Side-chain swaps in a nanobody modelled against a RelE/ParE family toxin

The starting design was a nanobody (VHH) that sat against a largely helical face of its target, a bacterial RelE/ParE family toxin from a type II toxin-antitoxin system. All structures and binding outcomes here were predicted by computer, not measured.

Target sequence: MDYRIVWSQAALDDMDEIAEYIHKDSPFYASVVVEKILLSTSNLPKHPLLGRRVPEAGSEAFREVFIYDYRLIYEVLEDDQTLLVLAVLHGRRDMANLLSGGPE

Starting design: QVQLVESGGGLVQPGGSLRLSCAASGFTVSTYNMAWFRQAPGKEREGVSWLRKFTGIATYVDSVKDRFTISRHNANNTVYLQMNMLKPEDTAIYYCAATSNSGNARYIGGMKYWGQGTQVTVSS

Here is the predicted structure of the unmutated complex.
């Protein structure tokens, strides 16, 4: 069976903030960015390890893909056949806080 | 000035389908987190499905996953809940809800606007 994508509440909030920020200046570009991020995640169930290892994480289960200047972080949960999207970050935000459950 | 009006409820046999509509006025549905909640007799109002502002990412409570589909149609400023394979335990008043806040968009207490509700009855 293929893995399934699950979005954490934090990652959903990240996507809201990204889209809203861009939408203020360009509703069209906001939709382009959102669509690209969603398309990039659509390949992950078939190739769970497609993303790069997250060097800060200390575990190979944490993966990242880049879309424009955004960094989408996900965890491969093998036992549940689930790819959990943890965050969508702009630039080089501090990953240690995110992985420990700290605020963004 | 903000108004949410649900429609499409009714009586249906187990295994049947209904499509609920939530017509919104006073704001644009794509800029708000939209949700469906339901309340069965004698029970607390509970979340059913959520649609994120701008992105349109949909989430569902486990009991309705793969049977219910939330969507929005921006041209008519309406949110839908397609309910398939209905069961008697889906019997409830269904409420449309909205908030522009992200952090509490999943919870009853985070919703700013509510509709009046539409009754769904799945009779055995």
């Amino acid at each position: 069976m293929d893995y399934r994508i699950v979005w954490s509440q934090a990652a959903l909030d990240d996507m809201d903030e990204i889209a809203e920020y861009i939408h203020k200046d360009s509703p069209f570009y906001a939709s382009v960015v959102v669509e690209k991020i969603l398309l990039s995640t659509s390949n992950l169930p078939k190739h769970p390890l497609l993303g790069r290892r997250v060097p800060e994480a200390g575990s190979e289960a944490f993966r990242e893909v880049f879309i424009y200047d955004y960094r989408l972080i996900y965890e491969v949960l093998e036992d549940d056949q689930t790819l959990l999207v943890l965050a969508v970050l702009h630039g080089r935000r501090d990953m240690a806080n995110l992985l420990s459950g700290g605020p963004e | 000035q903000v108004q949410l009006v649900e429609s499409g409820g009714g009586l249906v046999q187990p295994g049947g389908s209904l499509r609920l509509s939530c017509a919104a006025s006073g704001f644009t549905v794509s800029t708000y987190n939209m949700a469906w909640f339901r309340q069965a007799p004698g029970k607390e109002r509970e979340g059913v499905s959520w649609l994120r502002k701008f992105t349109g990412i949909a989430t569902y409570v486990d009991s309705v996953k793969d049977r219910f589909t939330i969507s929005r149609h921006n041209a008519n400023n309406t949110v839908y809940l397609q309910m398939n394979m209905l069961k008697p335990e889906d019997t409830a008043i269904y409420y449309c809800a909205a908030t522009s806040n992200s952090g509490n968009a999943r919870y009853i207490g985070g919703m700013k606007y509510w509709g009046q509700g539409t009754q769904v009855t799945v009779s055995s």

Residues are numbered sequentially along each chain, not by an antibody scheme. The binder's CDR2 loop supplied most of the interface. Its R52 lay against target L12 and formed salt bridges with D13 and D16, while its K53 touched target D16 and paired with E20. Binder F54 covered target A19, E20 and H23, binder T55 met target M15 and V34, and binder I57 rested among target W7, L12, M15 and L38. From the other loops, N33 (CDR1) and S102 (CDR3) hydrogen-bonded to target D16, and R106 (CDR3) touched target Q9. Each trial was made on, and compared with, the best design so far, called the template.

Trial 1. Swapping R to Y at position 52 and I to M at position 57 was predicted to impair binding severely. Tyrosine could not keep the salt bridges to target D13 and D16, and methionine put a more flexible chain where isoleucine had met target W7 and L12. No reliable pose emerged, and the two effects could not be separated.

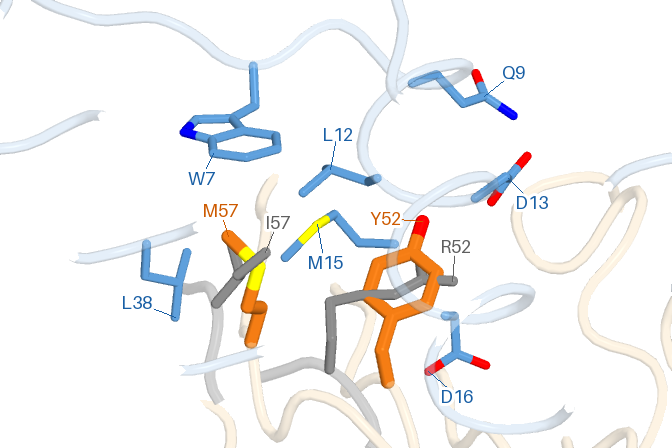
Binder swaps R52 to Y and I57 to M near target W7, L12, D13 and D16, with old side chains gray, new ones orange and target residues blue. Dashes in these pictures mark polar contacts in a single prediction; the description keeps to bonds found in a majority of the models.

Trial 2. The swap of T to I at position 55 came out behind in the prediction. Threonine had touched target M15 and V34, and the variant could not be placed with confidence. Although those neighbors were hydrophobic, the site may have lacked room for isoleucine or favored threonine's hydroxyl.

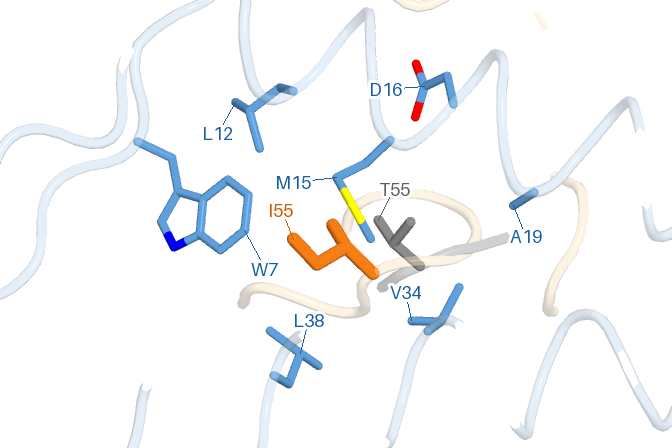
Binder T55 to I, with target M15, V34 and L38.

Trial 3. For R to Y at position 52 with F to Y at position 54, the predicted effect was positive. Binder Y52 gave up the salt bridges but lay against target L12 and D16 and hydrogen-bonded to D13. Binder Y54 kept the ring's contacts with target A19, E20 and H23, adding contact with D16 and a hydrogen bond to E20. Elsewhere, binder K53 stopped packing against target D16, and binder T55 left target V34. Since Y52 had also appeared in trial 1, its effect probably depended on, or was outweighed by, the accompanying swap. This variant became the template.

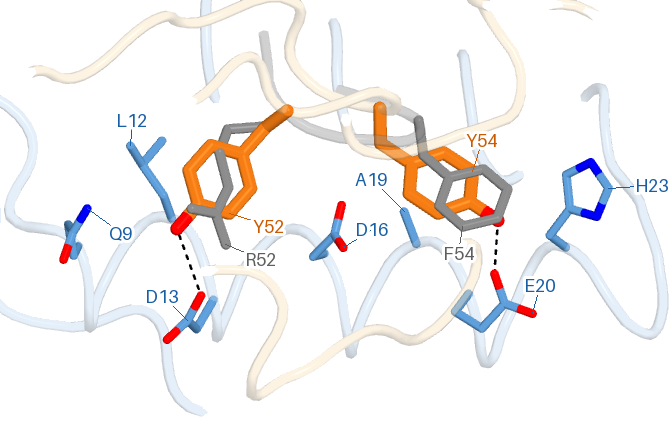
Binder R52 to Y and F54 to Y, beside target D13, D16, E20 and H23.

Trial 4. Changing N to S at position 101, in CDR3, was predicted to improve binding. Both residues only grazed target D16, so the contacts did not explain the gain. S101 joined Y52 and Y54 in the template.

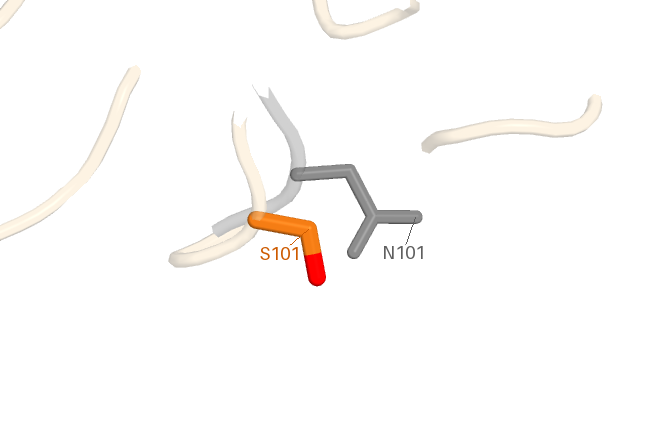
Binder N101 to S, with no target residue near enough to draw.

Trial 5. Y to D at position 54 and S to N at position 102 together came out far behind in the prediction. Binder Y54 had hydrogen-bonded to target E20, and in this template binder S102 lay against target D16, E17 and E20. No dependable pose was found. Aspartate removed the ring and may have been repelled by this acidic patch, although the asparagine could also have contributed.

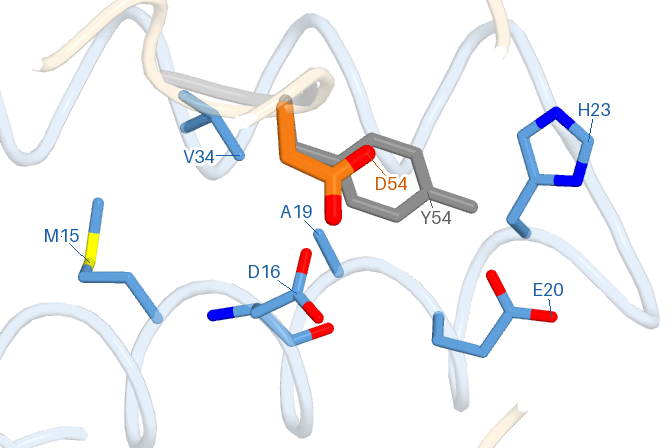
Binder Y54 to D, overlaid on the earlier pose near target D16, A19 and E20.

Trial 6. The predicted effect of I to L at position 57 with G to P at position 103 was strongly negative. Binder I57 had contacted target W7 and L12, whereas G103 in CDR3 only brushed target D16 and E17. Altered branching or a stiffened loop could have been responsible, but the pose was too uncertain to tell.

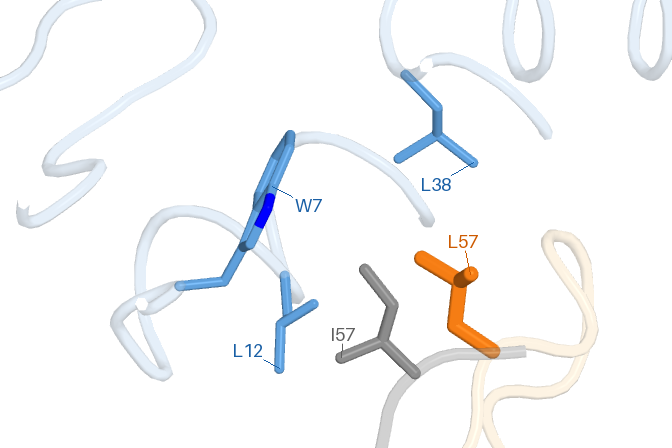
Binder I57 to L among target W7, L12 and L38.

Trial 7. Swapping Y to I at position 52 and I to R at position 57 was predicted to impair binding greatly. Isoleucine could not keep the hydrogen bond to target D13, and arginine brought a charge to the position facing hydrophobic target W7 and L12. Both were plausible costs, though the new contacts remained unresolved.

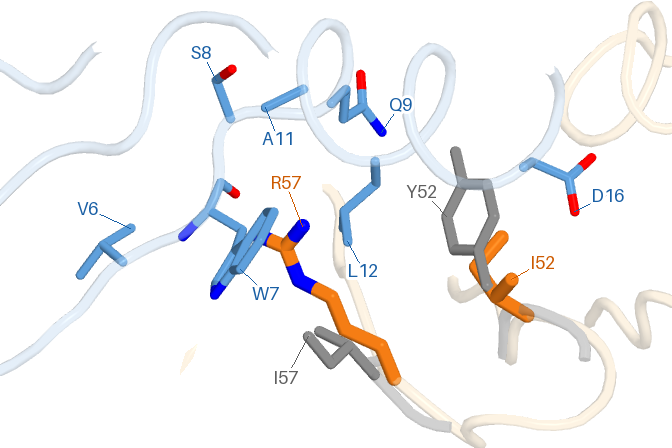
Binder Y52 to I and I57 to R, overlaid on the earlier pose near target W7, L12 and D16.

Trial 8. With Y to G at position 54 and G to P at position 103, the design fell far behind in the prediction. Glycine removed the side chain that had spanned target D16, A19, E20 and H23, and no clear placement remained. The proline, shared with trial 6, was an alternative cause in both cases.

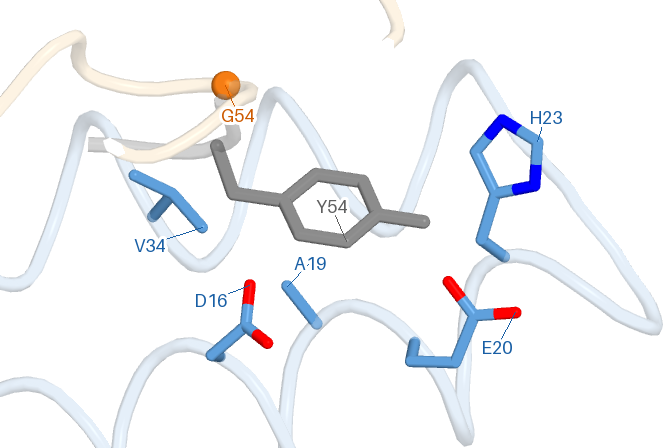
Binder Y54 to G, overlaid on the earlier pose near target A19, E20 and H23.

Trial 9. With Y to R at position 52 and I to Y at position 57, the design came out ahead in the prediction. Binder R52 regained its salt bridges to target D13 and D16. Binder Y57 kept contact with target W7 and L12 and added a hydrogen bond to the backbone of W7, in a strand. The pose shifted, bringing binder T31 onto target H23 and binder K53 back onto target D16. Binder N33 lost its hydrogen bond to target D16, and binder Y54 lost both its hydrogen bond to target E20 and its contact with H23. The charge pairing and backbone bond together probably outweighed these losses. Both swaps entered the template, alongside Y54 and S101.

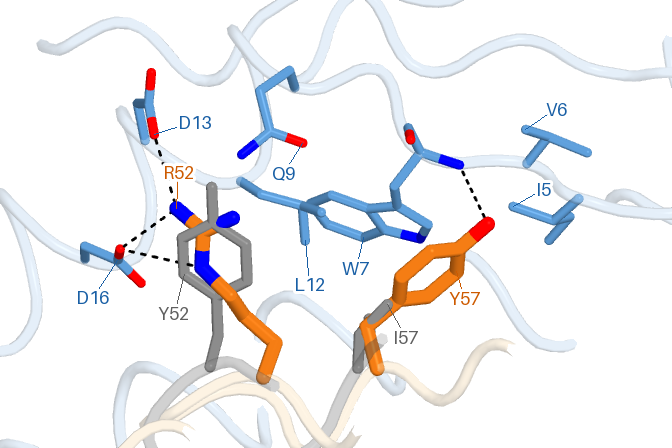
Binder Y52 to R and I57 to Y, with target W7, L12, D13 and D16.

Trial 10. The single swap of R to S at position 52 had a large negative predicted effect. Serine, short and uncharged, could not reproduce the salt bridges to target D13 and D16, and the variant had no trustworthy pose. Reach probably mattered as well as charge, since tyrosine had served here earlier.

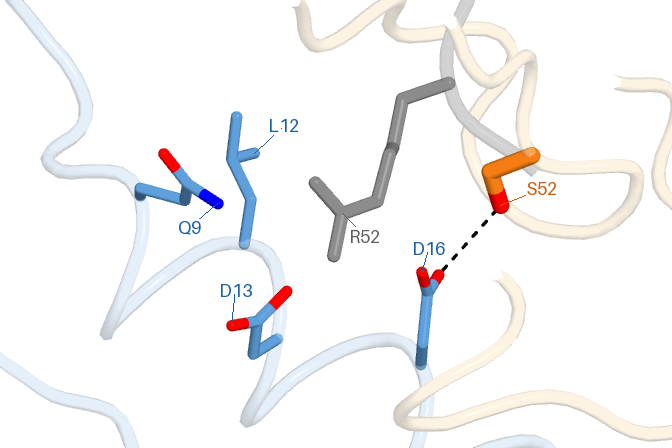
Binder R52 to S beside target L12, D13 and D16.

Trial 11. K to M at position 53 with Y to R at position 54 was predicted to impair binding sharply. Methionine could not form lysine's salt bridge to target E20, and arginine replaced the ring lying over target D16, A19 and E20. Moving the positive charge along by one position apparently did not compensate, although the new geometry was uncertain.

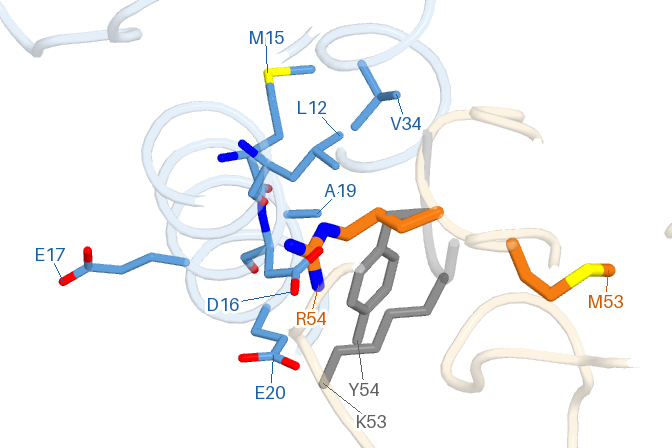
Binder K53 to M and Y54 to R, overlaid on the earlier pose near target D16, A19 and E20.

Trial 12. The pair T to Y at position 31 and Y to L at position 57 came out far behind in the prediction. In CDR1, Y31 touched target H23 as threonine had. Binder L57 still met target W7 but lost the backbone hydrogen bond and the contact with L12. Binder T55 gained target V34, while binder Y54 lost target D16. The contacts pointed toward position 57, but neither swap was isolated.

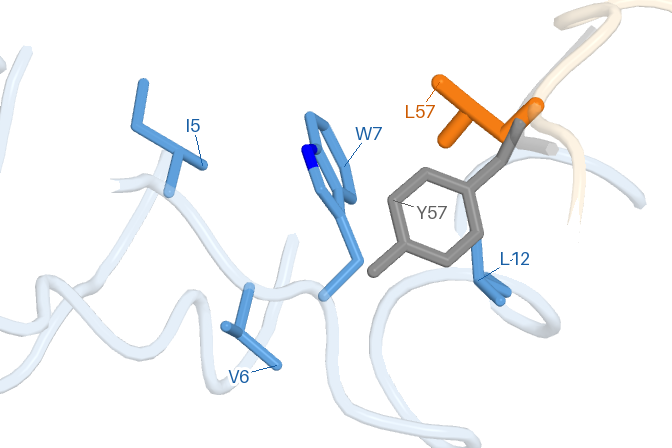
Binder Y57 to L, with target I5, V6, W7 and L12.

Trial 13. For R to H at position 52 and Y to Q at position 54, the predicted effect was strongly negative. Histidine, shorter and mostly neutral, was unlikely to bridge target D13 and D16, and glutamine offered no ring to cover target A19. No reliable pose was available to check either inference.

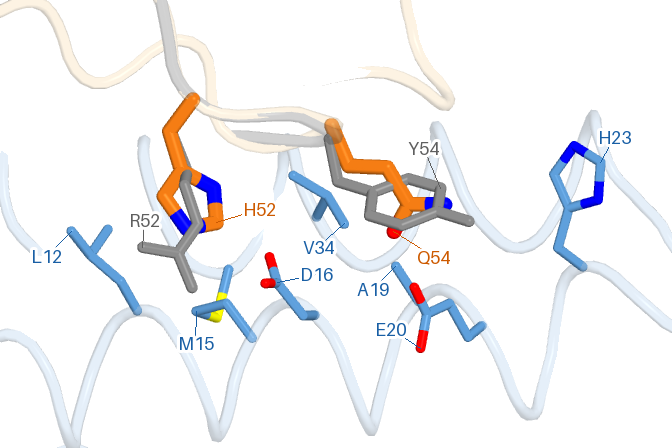
Binder R52 to H and Y54 to Q, overlaid on the earlier pose near target L12, D16 and E20.

Trial 14. Swapping Y to I at position 54 and S to R at position 102 left the design far behind in the prediction. The flat ring on the target helix became a branched chain, and the small serine that had hydrogen-bonded to target D16 became much bulkier. The pose was unresolved, but poor fit may have outweighed any attraction between arginine and the acidic surface.

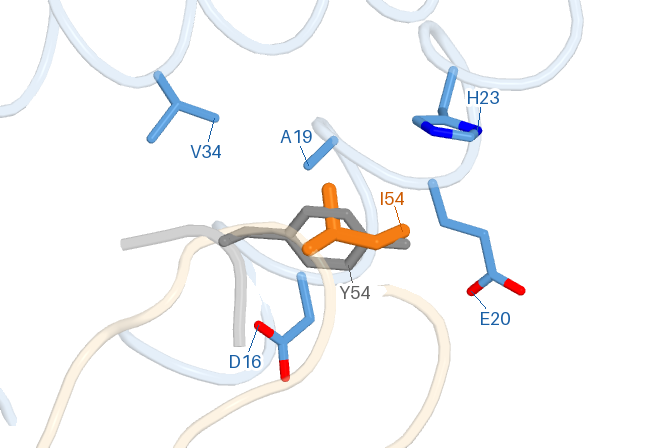
Binder Y54 to I near target D16, A19, E20 and H23.

Trial 15. Y to F at position 57 was predicted to impair binding. Phenylalanine kept contact with target W7 and L12 and also reached L38, but lacked the hydroxyl that had bonded to the W7 backbone. Binder Y54 also lost contact with target D16. Because only the hydroxyl was removed, this trial suggested that the hydrogen bond added something beyond the ring's packing.

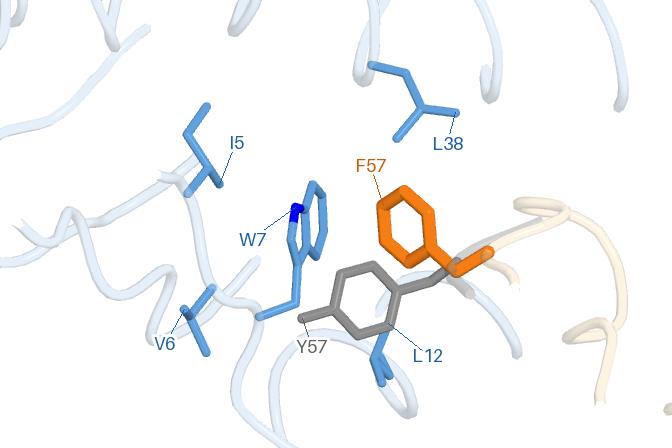
Binder Y57 to F among target W7, L12 and L38.

Trial 16. Combining Y to F at position 54 with Y to L at position 57 had a large negative predicted effect. Phenylalanine retained a ring where tyrosine had covered target D16, A19 and E20, whereas leucine's side chain could not bond to the target W7 backbone. The new contacts were uncertain, though the parallel with trial 12 cast suspicion on leucine.

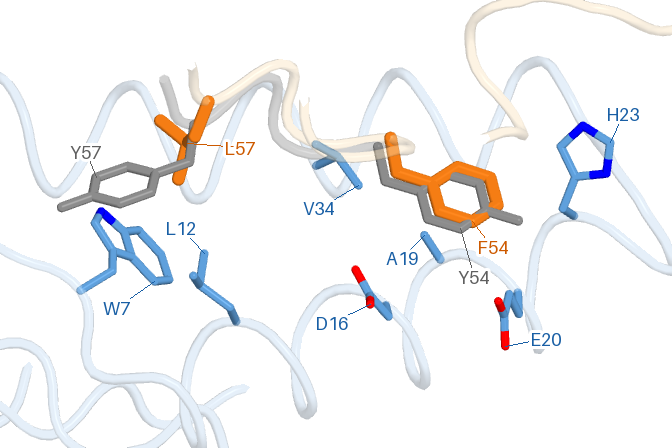
Binder Y54 to F and Y57 to L, with target W7, L12, A19 and E20.

Trial 17. K to N at position 53 with T to S at position 55 came out far behind in the prediction. Asparagine lacked the charge that had paired with target E20, and serine trimmed a methyl group from the residue touching target M15 and L38. Either loss could have mattered, and the binder could not be placed reliably.

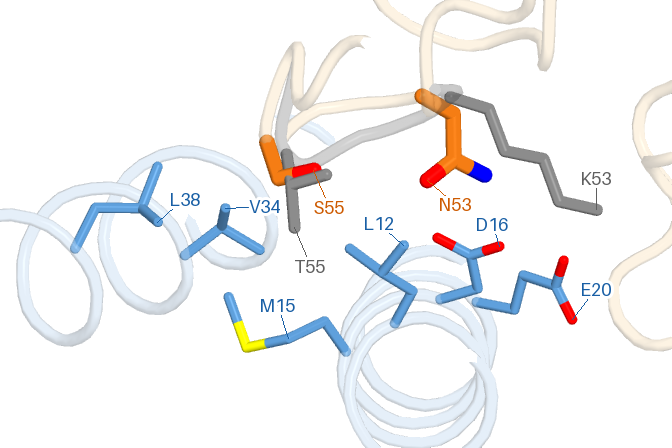
Binder K53 to N and T55 to S near target M15, D16, E20 and L38.

Trial 18. Swapping K to N at position 53 and S to E at position 102 was predicted to impair binding severely. The salt-bridge partner of target E20 was again removed, and a carboxylate replaced the hydroxyl bonded to target D16. No firm pose emerged, but both swaps made the binder more negative, which probably suited the acidic helix poorly.

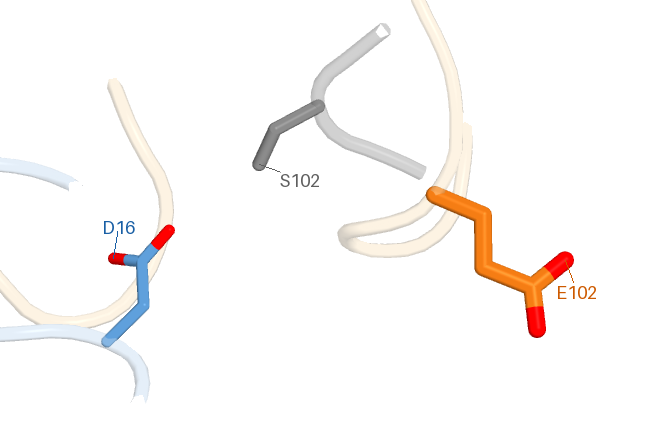
Binder S102 to E, overlaid on the earlier pose beside target D16.

Trial 19. For R to W at position 52, the predicted effect was strongly negative. Tryptophan could not form the salt bridges to target D13 and D16, and its placement was uncertain. Its broad, rigid ring may also have fitted poorly where arginine, and earlier tyrosine, had lain against target L12.

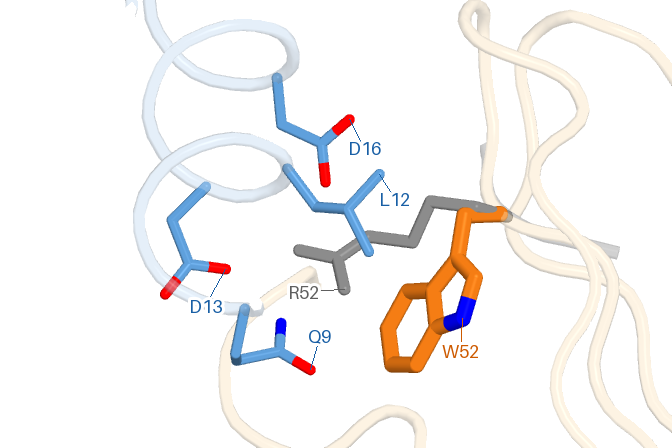
Binder R52 to W beside target Q9, L12, D13 and D16.

The best design was the template from trial 9, which came out far ahead of the start in the prediction, with a moderately confident modelled interface. It carried F to Y at position 54, I to Y at position 57 and N to S at position 101.

Final design: QVQLVESGGGLVQPGGSLRLSCAASGFTVSTYNMAWFRQAPGKEREGVSWLRKYTGYATYVDSVKDRFTISRHNANNTVYLQMNMLKPEDTAIYYCAATSSSGNARYIGGMKYWGQGTQVTVSS

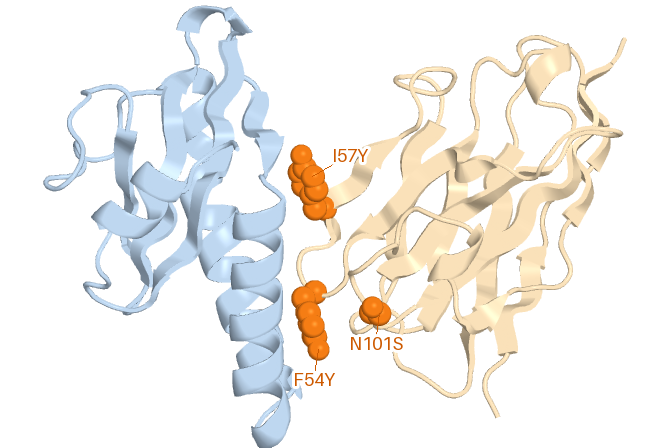
The final complex, with the target pale blue, the binder pale orange and side chains that differ from the start as orange spheres.

The predictions favored a CDR2 that matched the target's acidic helix and the hydrophobic patch beside it. Binder position 52 favored arginine, bridging target D13 and D16; tyrosine served in one background, but serine and tryptophan were very costly. Position 57 favored tyrosine, with its ring against target W7 and L12 and its hydroxyl bonded to the strand backbone. Position 55 favored threonine over the larger isoleucine beside target M15, and position 101 favored serine over asparagine for no evident reason.

On the weaker evidence of paired swaps, the predictions also favored lysine at binder position 53 to pair with target E20, an aromatic ring at 54 to lie along the helix, and a small hydrogen-bonding serine at 102 facing target D16. With the same caveat, they disfavored acidic residues at 54 or 102, leucine, methionine or arginine at 57, and proline at 103.